# Fitting a nanobody to the helices of a tetratricopeptide repeat protein

How can a binder cover exposed nonpolar side chains without stranding the polar groups beside them? This site on a tetratricopeptide repeat protein from Acidobacteriota posed that problem, with methionine, alanine and phenylalanine lying among charges and amides.

Target sequence: MATSRIDAFKQMLSGDPDNANVRFGLANEYLKAEQYQEAVEELERYLQLADDEGAAYGMLARALEQLGQRSRAREAYEQGITAAEAHNHPTMAGEYRMTLETEYED

Starting nanobody sequence: DVQLVESGGGLVQPGGSLRLSCAASGRTFSTYIMGWFRQAPGKEREFIGAISGSGDKTYYAVSEKGRFTISRDNSKNTLYLQMNSLRPEDTAVYYCAAFVFVRDPYYREWTLYWGQGTLVTVSS

Predicted structure:
Amino acid sequence: MATSRIDAFKQMLSGDPDNANVRFGLANEYLKAEQYQEAVEELERYLQLADDEGAAYGMLARALEQLGQRSRAREAYEQGITAAEAHNHPTMAGEYRMTLETEYED
Amino acid sequence: DVQLVESGGGLVQPGGSLRLSCAASGRTFSTYIMGWFRQAPGKEREFIGAISGSGDKTYYAVSEKGRFTISRDNSKNTLYLQMNSLRPEDTAVYYCAAFVFVRDPYYREWTLYWGQGTLVTVSS
């Protein structure tokens, strides 16, 4: 089922490459399949296409952590704070700050 | 909750044609991307194609070039698959799917709903 869902989203994107919602769907399927490199690539493309309110940055950061890319993950959390605050999501921003303070500060 | 019921499957000779239908429940049918998948014996379920909510865009798997046509009738909440030039390799259970997207700032996900399938047998 996951392989066929991934294929469906990929085919939709081949005909509609700037569809942010479908691209987000593909990214989420990659995360469920633990294909973190592919998920990062799709999340970065999604974030170029959409004004995300913060949640996709957290997804990106956590995928980057799975890949061992802590410097990029830190940047994603920081971007997530900016986006969450810009869209009035203080709980989300607080969660990202707590992560940075506890896992990324010495 | 989306309920999907496929119909129109059956036995057909090679070279023949068949039209499958998928009846969908719910009052927001026109907001769903609708798709067709199939699963041949011993194989994984594979994507055939999809159609946008309005019907303005269709998407086909490369392997299905020109033989299959997807359409929808939003006044009847019905999705169609026209299959022409059928081959024994097209023998499979055919599934209708609804791609339903729910957007909010904390939770966004495509939810896929599946029909029970309809069997198409192409005799050689």

All structures and outcomes here were computed, not measured in an experiment. Every substitution was in the binder, and numbering runs sequentially along each chain, not by an antibody scheme.

## I33F

I to F at position 33 was predicted to weaken binding greatly. This CDR1 isoleucine had rested against target M12, and the variant could not be placed reliably. A rigid ring may have fitted poorly there, and isoleucine stayed.

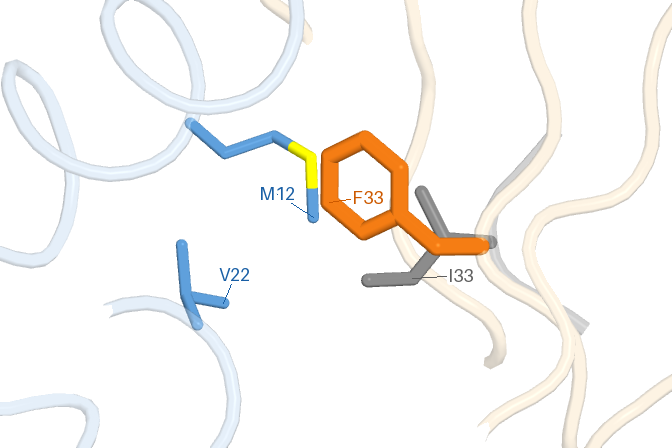
I to F at position 33 beside target M12 and V22, with the old side chain gray, the new one orange and target residues blue. The close-ups each come from a single predicted structure, whose polar contacts are dashed; the description keeps to bonds found in a majority of the models.

## F99W and P105Q

When F to W at position 99 and P to Q at position 105 were introduced, predicted binding fell sharply. In CDR3, F99 had covered target A8, F9 and M12, while P105 met target H89. The discarded design gave no trustworthy structure, so crowding by tryptophan was only one possible cause.

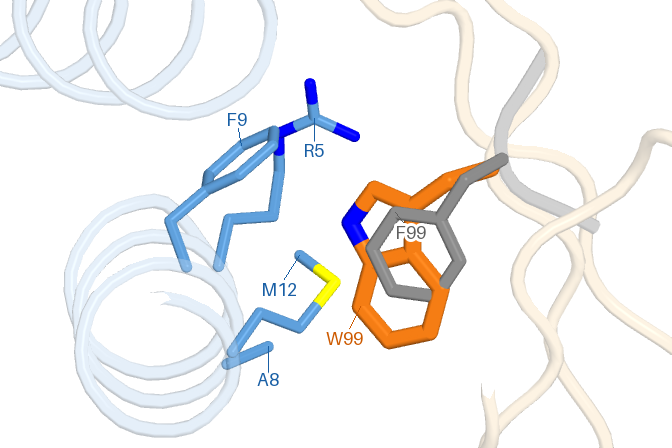
F to W at position 99, with target R5, A8, F9 and M12.

## I33L and F101Q

The computed effect of I to L at position 33 with F to Q at position 101 was strongly unfavorable. The original residues had touched target M12 and N21, respectively, and their replacements' contacts were uncertain. Altered branching or lost aromatic surface could have been responsible, and neither substitution was kept.

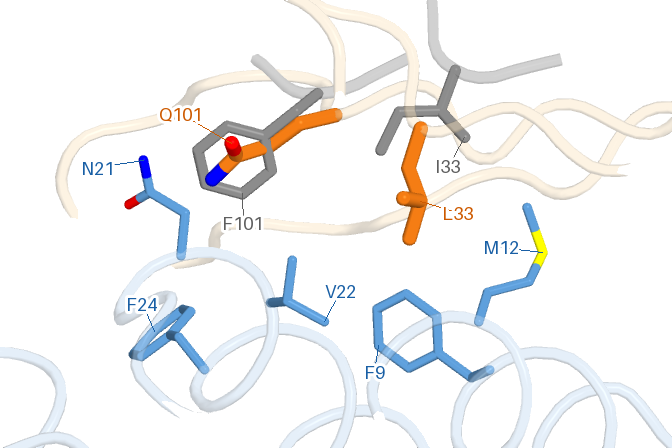
I to L at position 33 and F to Q at position 101, with target F9, M12 and N21.

## L112E

Changing L to E at position 112 brought a decline in predicted binding. Leucine had lain against target R5. Glutamate might seem a natural partner for arginine, but no dependable complex emerged. Leucine, which stayed, perhaps suited the nonpolar stem of that arginine.

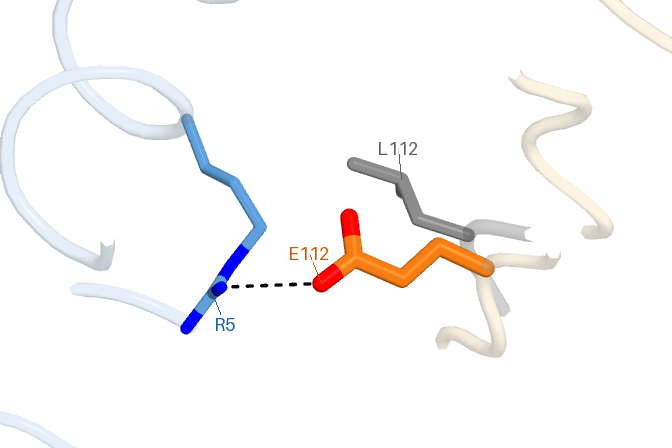
L to E at position 112, with target R5.

## P105K and W110Y

Once P to K at position 105 and W to Y at position 110 were introduced, the modelled interaction weakened. Binder P105 had met target H89, while W110 contacted target F9 and N21 and hydrogen-bonded to the latter's backbone. The new arrangement was too uncertain to explain the decline, and the starting design stood.

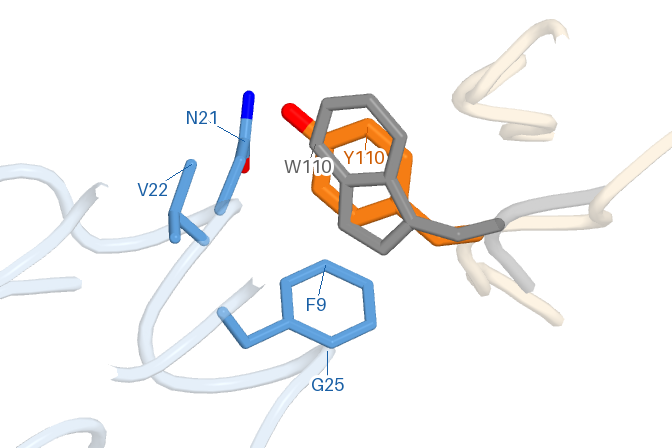
W to Y at position 110, with target F9, N21, V22 and G25.

## R108L and W110F

According to the prediction, R to L at position 108 with W to F at position 110 bound better than the starting design. Leucine retained arginine's contact with target F24 and replaced its hydrogen bond to target Y46 with packing. Phenylalanine still met target F9, but exchanged target N21 for G25.

Elsewhere, binder A50 reached target M12 as binder I33 drew away. Nonpolar fit may have outweighed the lost hydrogen bonds, though neither substitution could be credited alone. This became the best design so far.

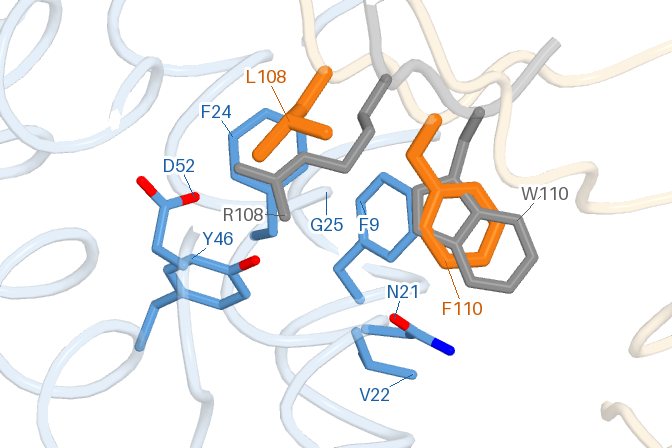
R to L at position 108 and W to F at position 110, with target F9, N21, F24, G25 and Y46.

## P105Y

P to Y at position 105 was predicted to leave binding about the same. Proline now only grazed target A55, H89 and M92, whereas tyrosine settled against H89. The closer contact brought no evident benefit, and proline remained.

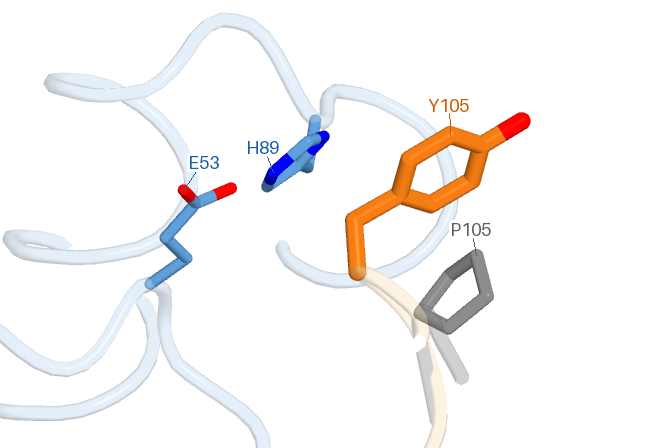
P to Y at position 105, with target E53 and H89.

## E109S

When E to S at position 109 entered the best design so far, predicted binding held roughly steady. Glutamate had brushed target F24, and serine brushed F24 and N28, suggesting that neither contributed much. Binder L108 lost its packing with target Y46, and serine was not adopted.

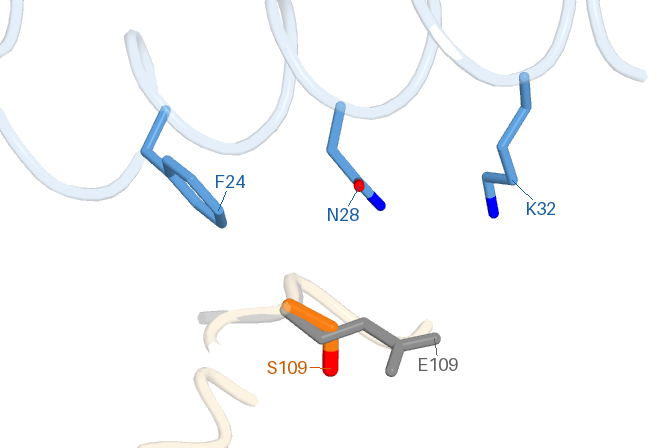
E to S at position 109, with target F24, N28 and K32.

## I33V and Y106F

I to V at position 33 with Y to F at position 106 was highly unfavorable for predicted binding. Binder I33 had skimmed target M12 and V22, while Y106 leaned on target T91 and M92. Removing just a methylene and a hydroxyl left no reliable complex to explain so large a drop, and both were restored.

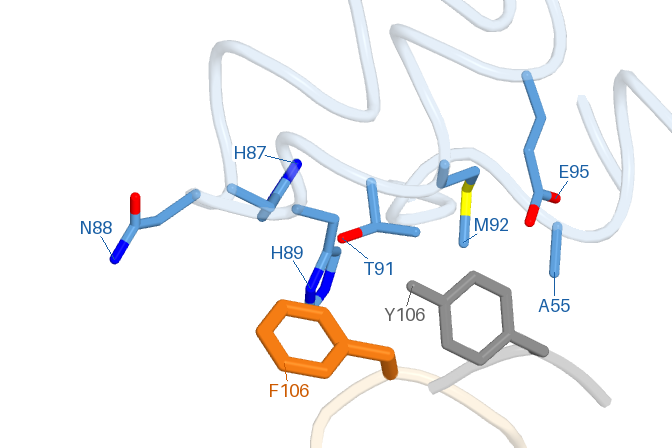
Y to F at position 106, overlaid on the earlier design's pose, with target H89, T91 and M92.

## D104G and Y107N

Changing D to G at position 104 and Y to N at position 107 improved predicted binding, and both were carried forward. Before and after, position 104 had no lasting target contact and position 107 only grazed target A55.

Elsewhere, binder I33, Y59 and F99 gained packing with target M12, G15 and A8, respectively, while other contacts lapsed, including binder Y106 with target T91. Glycine's flexibility or asparagine's smaller size may have let CDR3 settle differently, but direct contacts did not explain the gain.

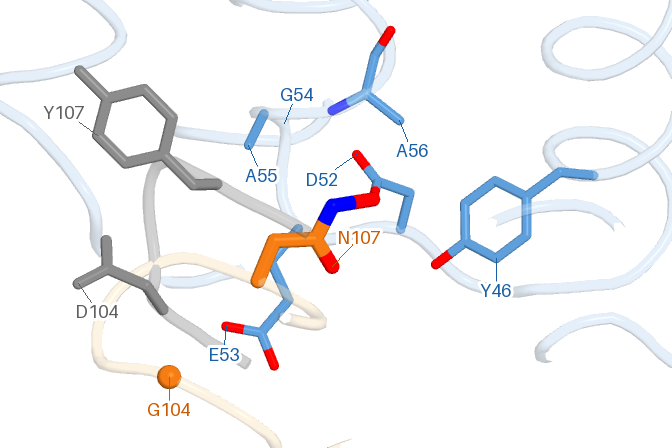
D to G at position 104 and Y to N at position 107, with the old binder overlaid on the new pose near target D52, E53 and A55.

## A50M and P105R

With A to M at position 50 and P to R at position 105 in place, the modelled interaction weakened severely. The CDR2 alanine had sat against target M12, while proline lightly touched target H89. Methionine may have overfilled the space, but this rejected design offered no credible structure to check.

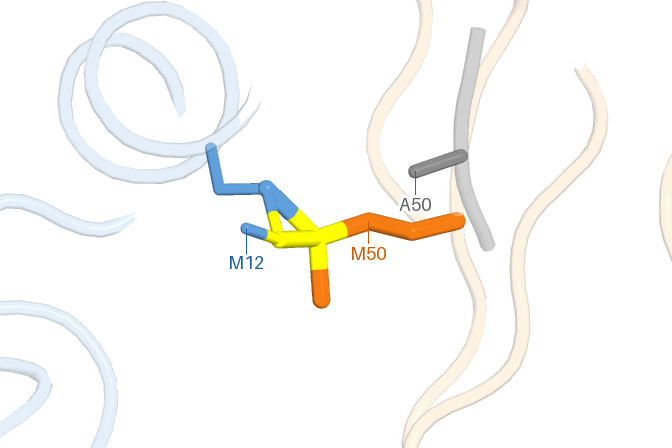
A to M at position 50, with target M12.

## Y106W and L108M

The design with Y to W at position 106 and L to M at position 108 was predicted to bind worse than the best design so far. Tryptophan preserved the contacts with target H89 and M92. Methionine kept target N21 and F24 but lost Y46, a plausible contributor to the decline. Neither was retained.

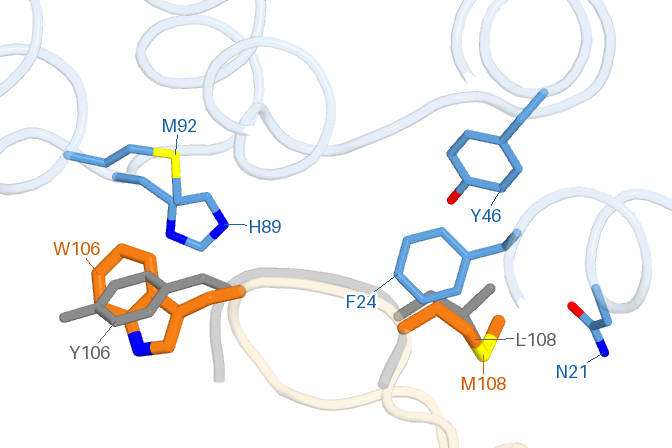
Y to W at position 106 and L to M at position 108, with target F24, Y46, H89 and M92.

## P105Y and Y106D

P to Y at position 105 with Y to D at position 106 was predicted to strengthen binding, and both were kept. Tyrosine turned proline's glancing contact with target H89 into packing, and aspartate maintained the contacts with target H89 and M92. The gain came although binder R103 lost its salt bridge to target E53.

Since Y105 alone had been neutral in an earlier background, the benefit may have arisen from aspartate or from the combination.

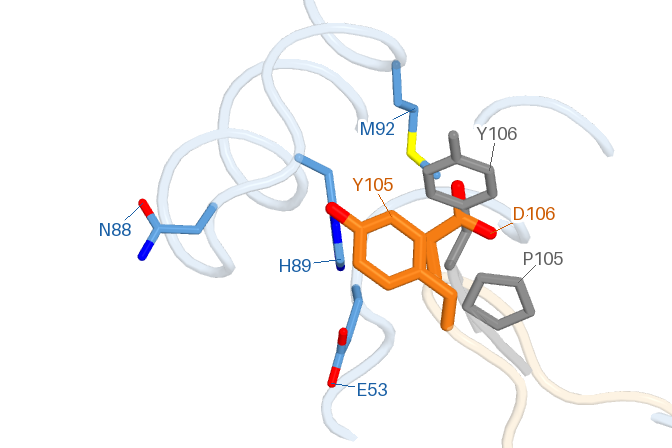
P to Y at position 105 and Y to D at position 106, with target E53, N88, H89 and M92.

## L108P

When L to P at position 108 was introduced, predicted binding dropped steeply. Leucine had nestled against target F24 and Y46, and the variant had no convincing placement. Proline is shorter and restricts the backbone, so it probably compromised both packing and loop shape. Leucine stayed.

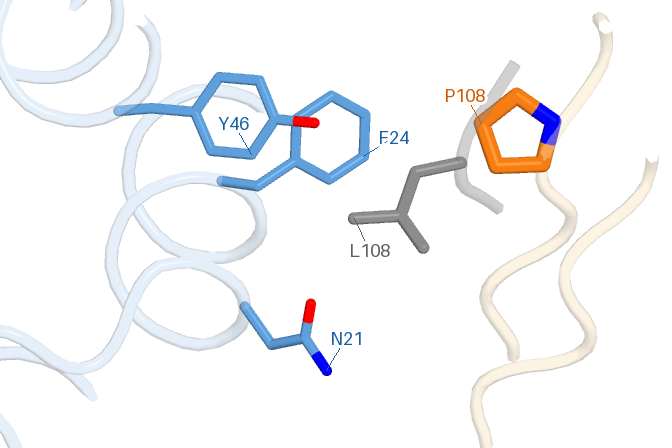
L to P at position 108, overlaid on the earlier design's pose, with target N21, F24 and Y46.

## L108I and F110L

The computed effect of L to I at position 108 with F to L at position 110 was very unfavorable. Isoleucine lost target Y46 and only skimmed N21 and F24. Binder L110 still met target F9 and G25, but binder F99 lost target A8. Both substitutions preserved hydrophobicity, which suggested that shape mattered, and both were dropped.

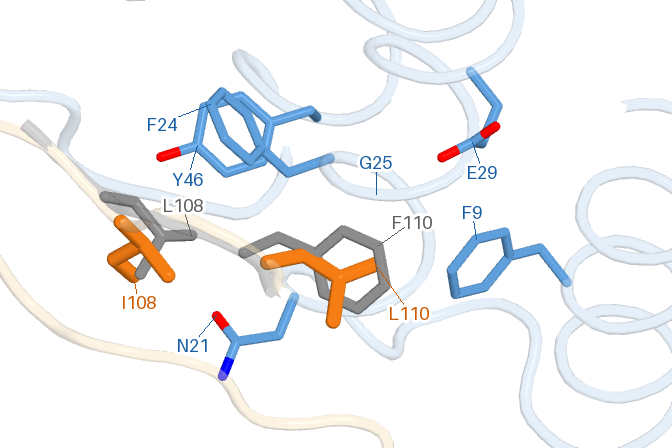
L to I at position 108 and F to L at position 110, with target F9, F24, G25 and Y46.

## I33L

Changing I to L at position 33, this time alone, caused a large decline in predicted binding. Leucine still contacted target M12, and binder Y59 gained a hydrogen bond to target D16. However, binder F37, R45 and F99 lost packing with target S4, M1 and A8, respectively. Moving the branch point may have shifted the binder, and isoleucine was retained.

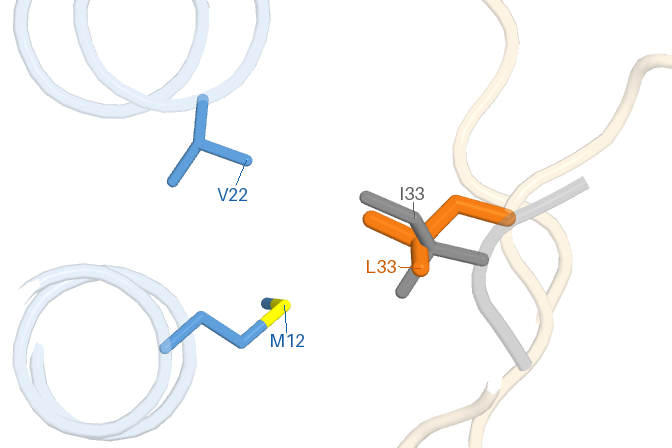
I to L at position 33, with target M12 and V22.

## E109I

Once E to I at position 109 was introduced, the modelled interaction strengthened, and the substitution was kept. Glutamate had made no consistent contact at this stage, and isoleucine merely brushed target F24. Binder F47 gained target D7, while binder R45 lost target M1. Because serine had earlier been neutral, nonpolar bulk or loop shape seemed a likelier cause than charge removal alone.

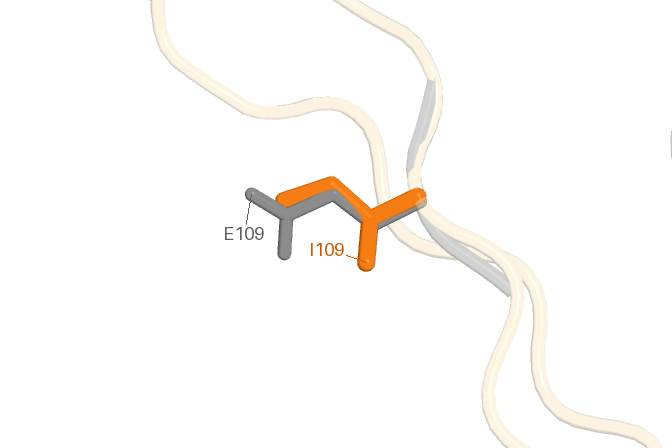
E to I at position 109, with no target residue close enough to draw.

## The resulting design

That last design was the best overall, with far better predicted binding than the start and a confidently modelled interface. It carried G104, Y105, D106, N107, L108, I109 and F110, all in CDR3.

Final sequence: DVQLVESGGGLVQPGGSLRLSCAASGRTFSTYIMGWFRQAPGKEREFIGAISGSGDKTYYAVSEKGRFTISRDNSKNTLYLQMNSLRPEDTAVYYCAAFVFVRGYDNLIFTLYWGQGTLVTVSS

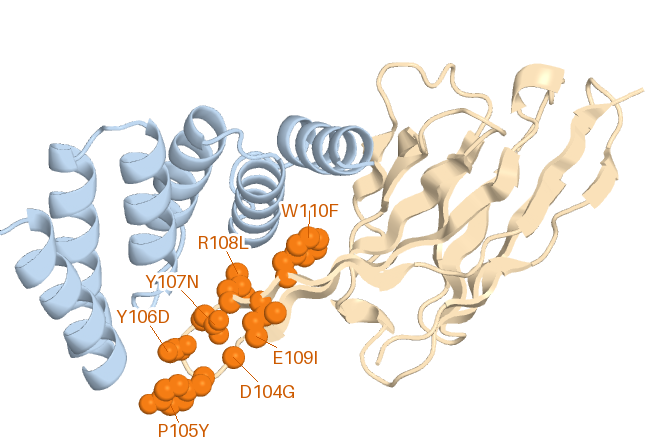
The final complex, with the target pale blue, the binder pale orange and side chains differing from the start as orange spheres.

## What this target wants from a binder

The predictions favored closely fitted nonpolar side chains. Around target A8, F9 and M12, that meant isoleucine at binder position 33, alongside small A50 and aromatic F99. Around target F9, F24, G25 and Y46, it meant leucine at 108 paired with phenylalanine at 110. Binder F37, F47, Y59, F101 and W114 supplied further aromatic packing, and binder K57 paired with target D16, though none of these was tested alone.

The rest of CDR3 allowed more variety, with predictions favoring G104 with N107, Y105 with D106 beside target H89, and isoleucine at 109. They argued against reshaping position 33, putting proline at 108, or replacing leucine with glutamate at 112 opposite target R5. Larger residues at 50 and 99 also looked risky, although that evidence came only from paired substitutions.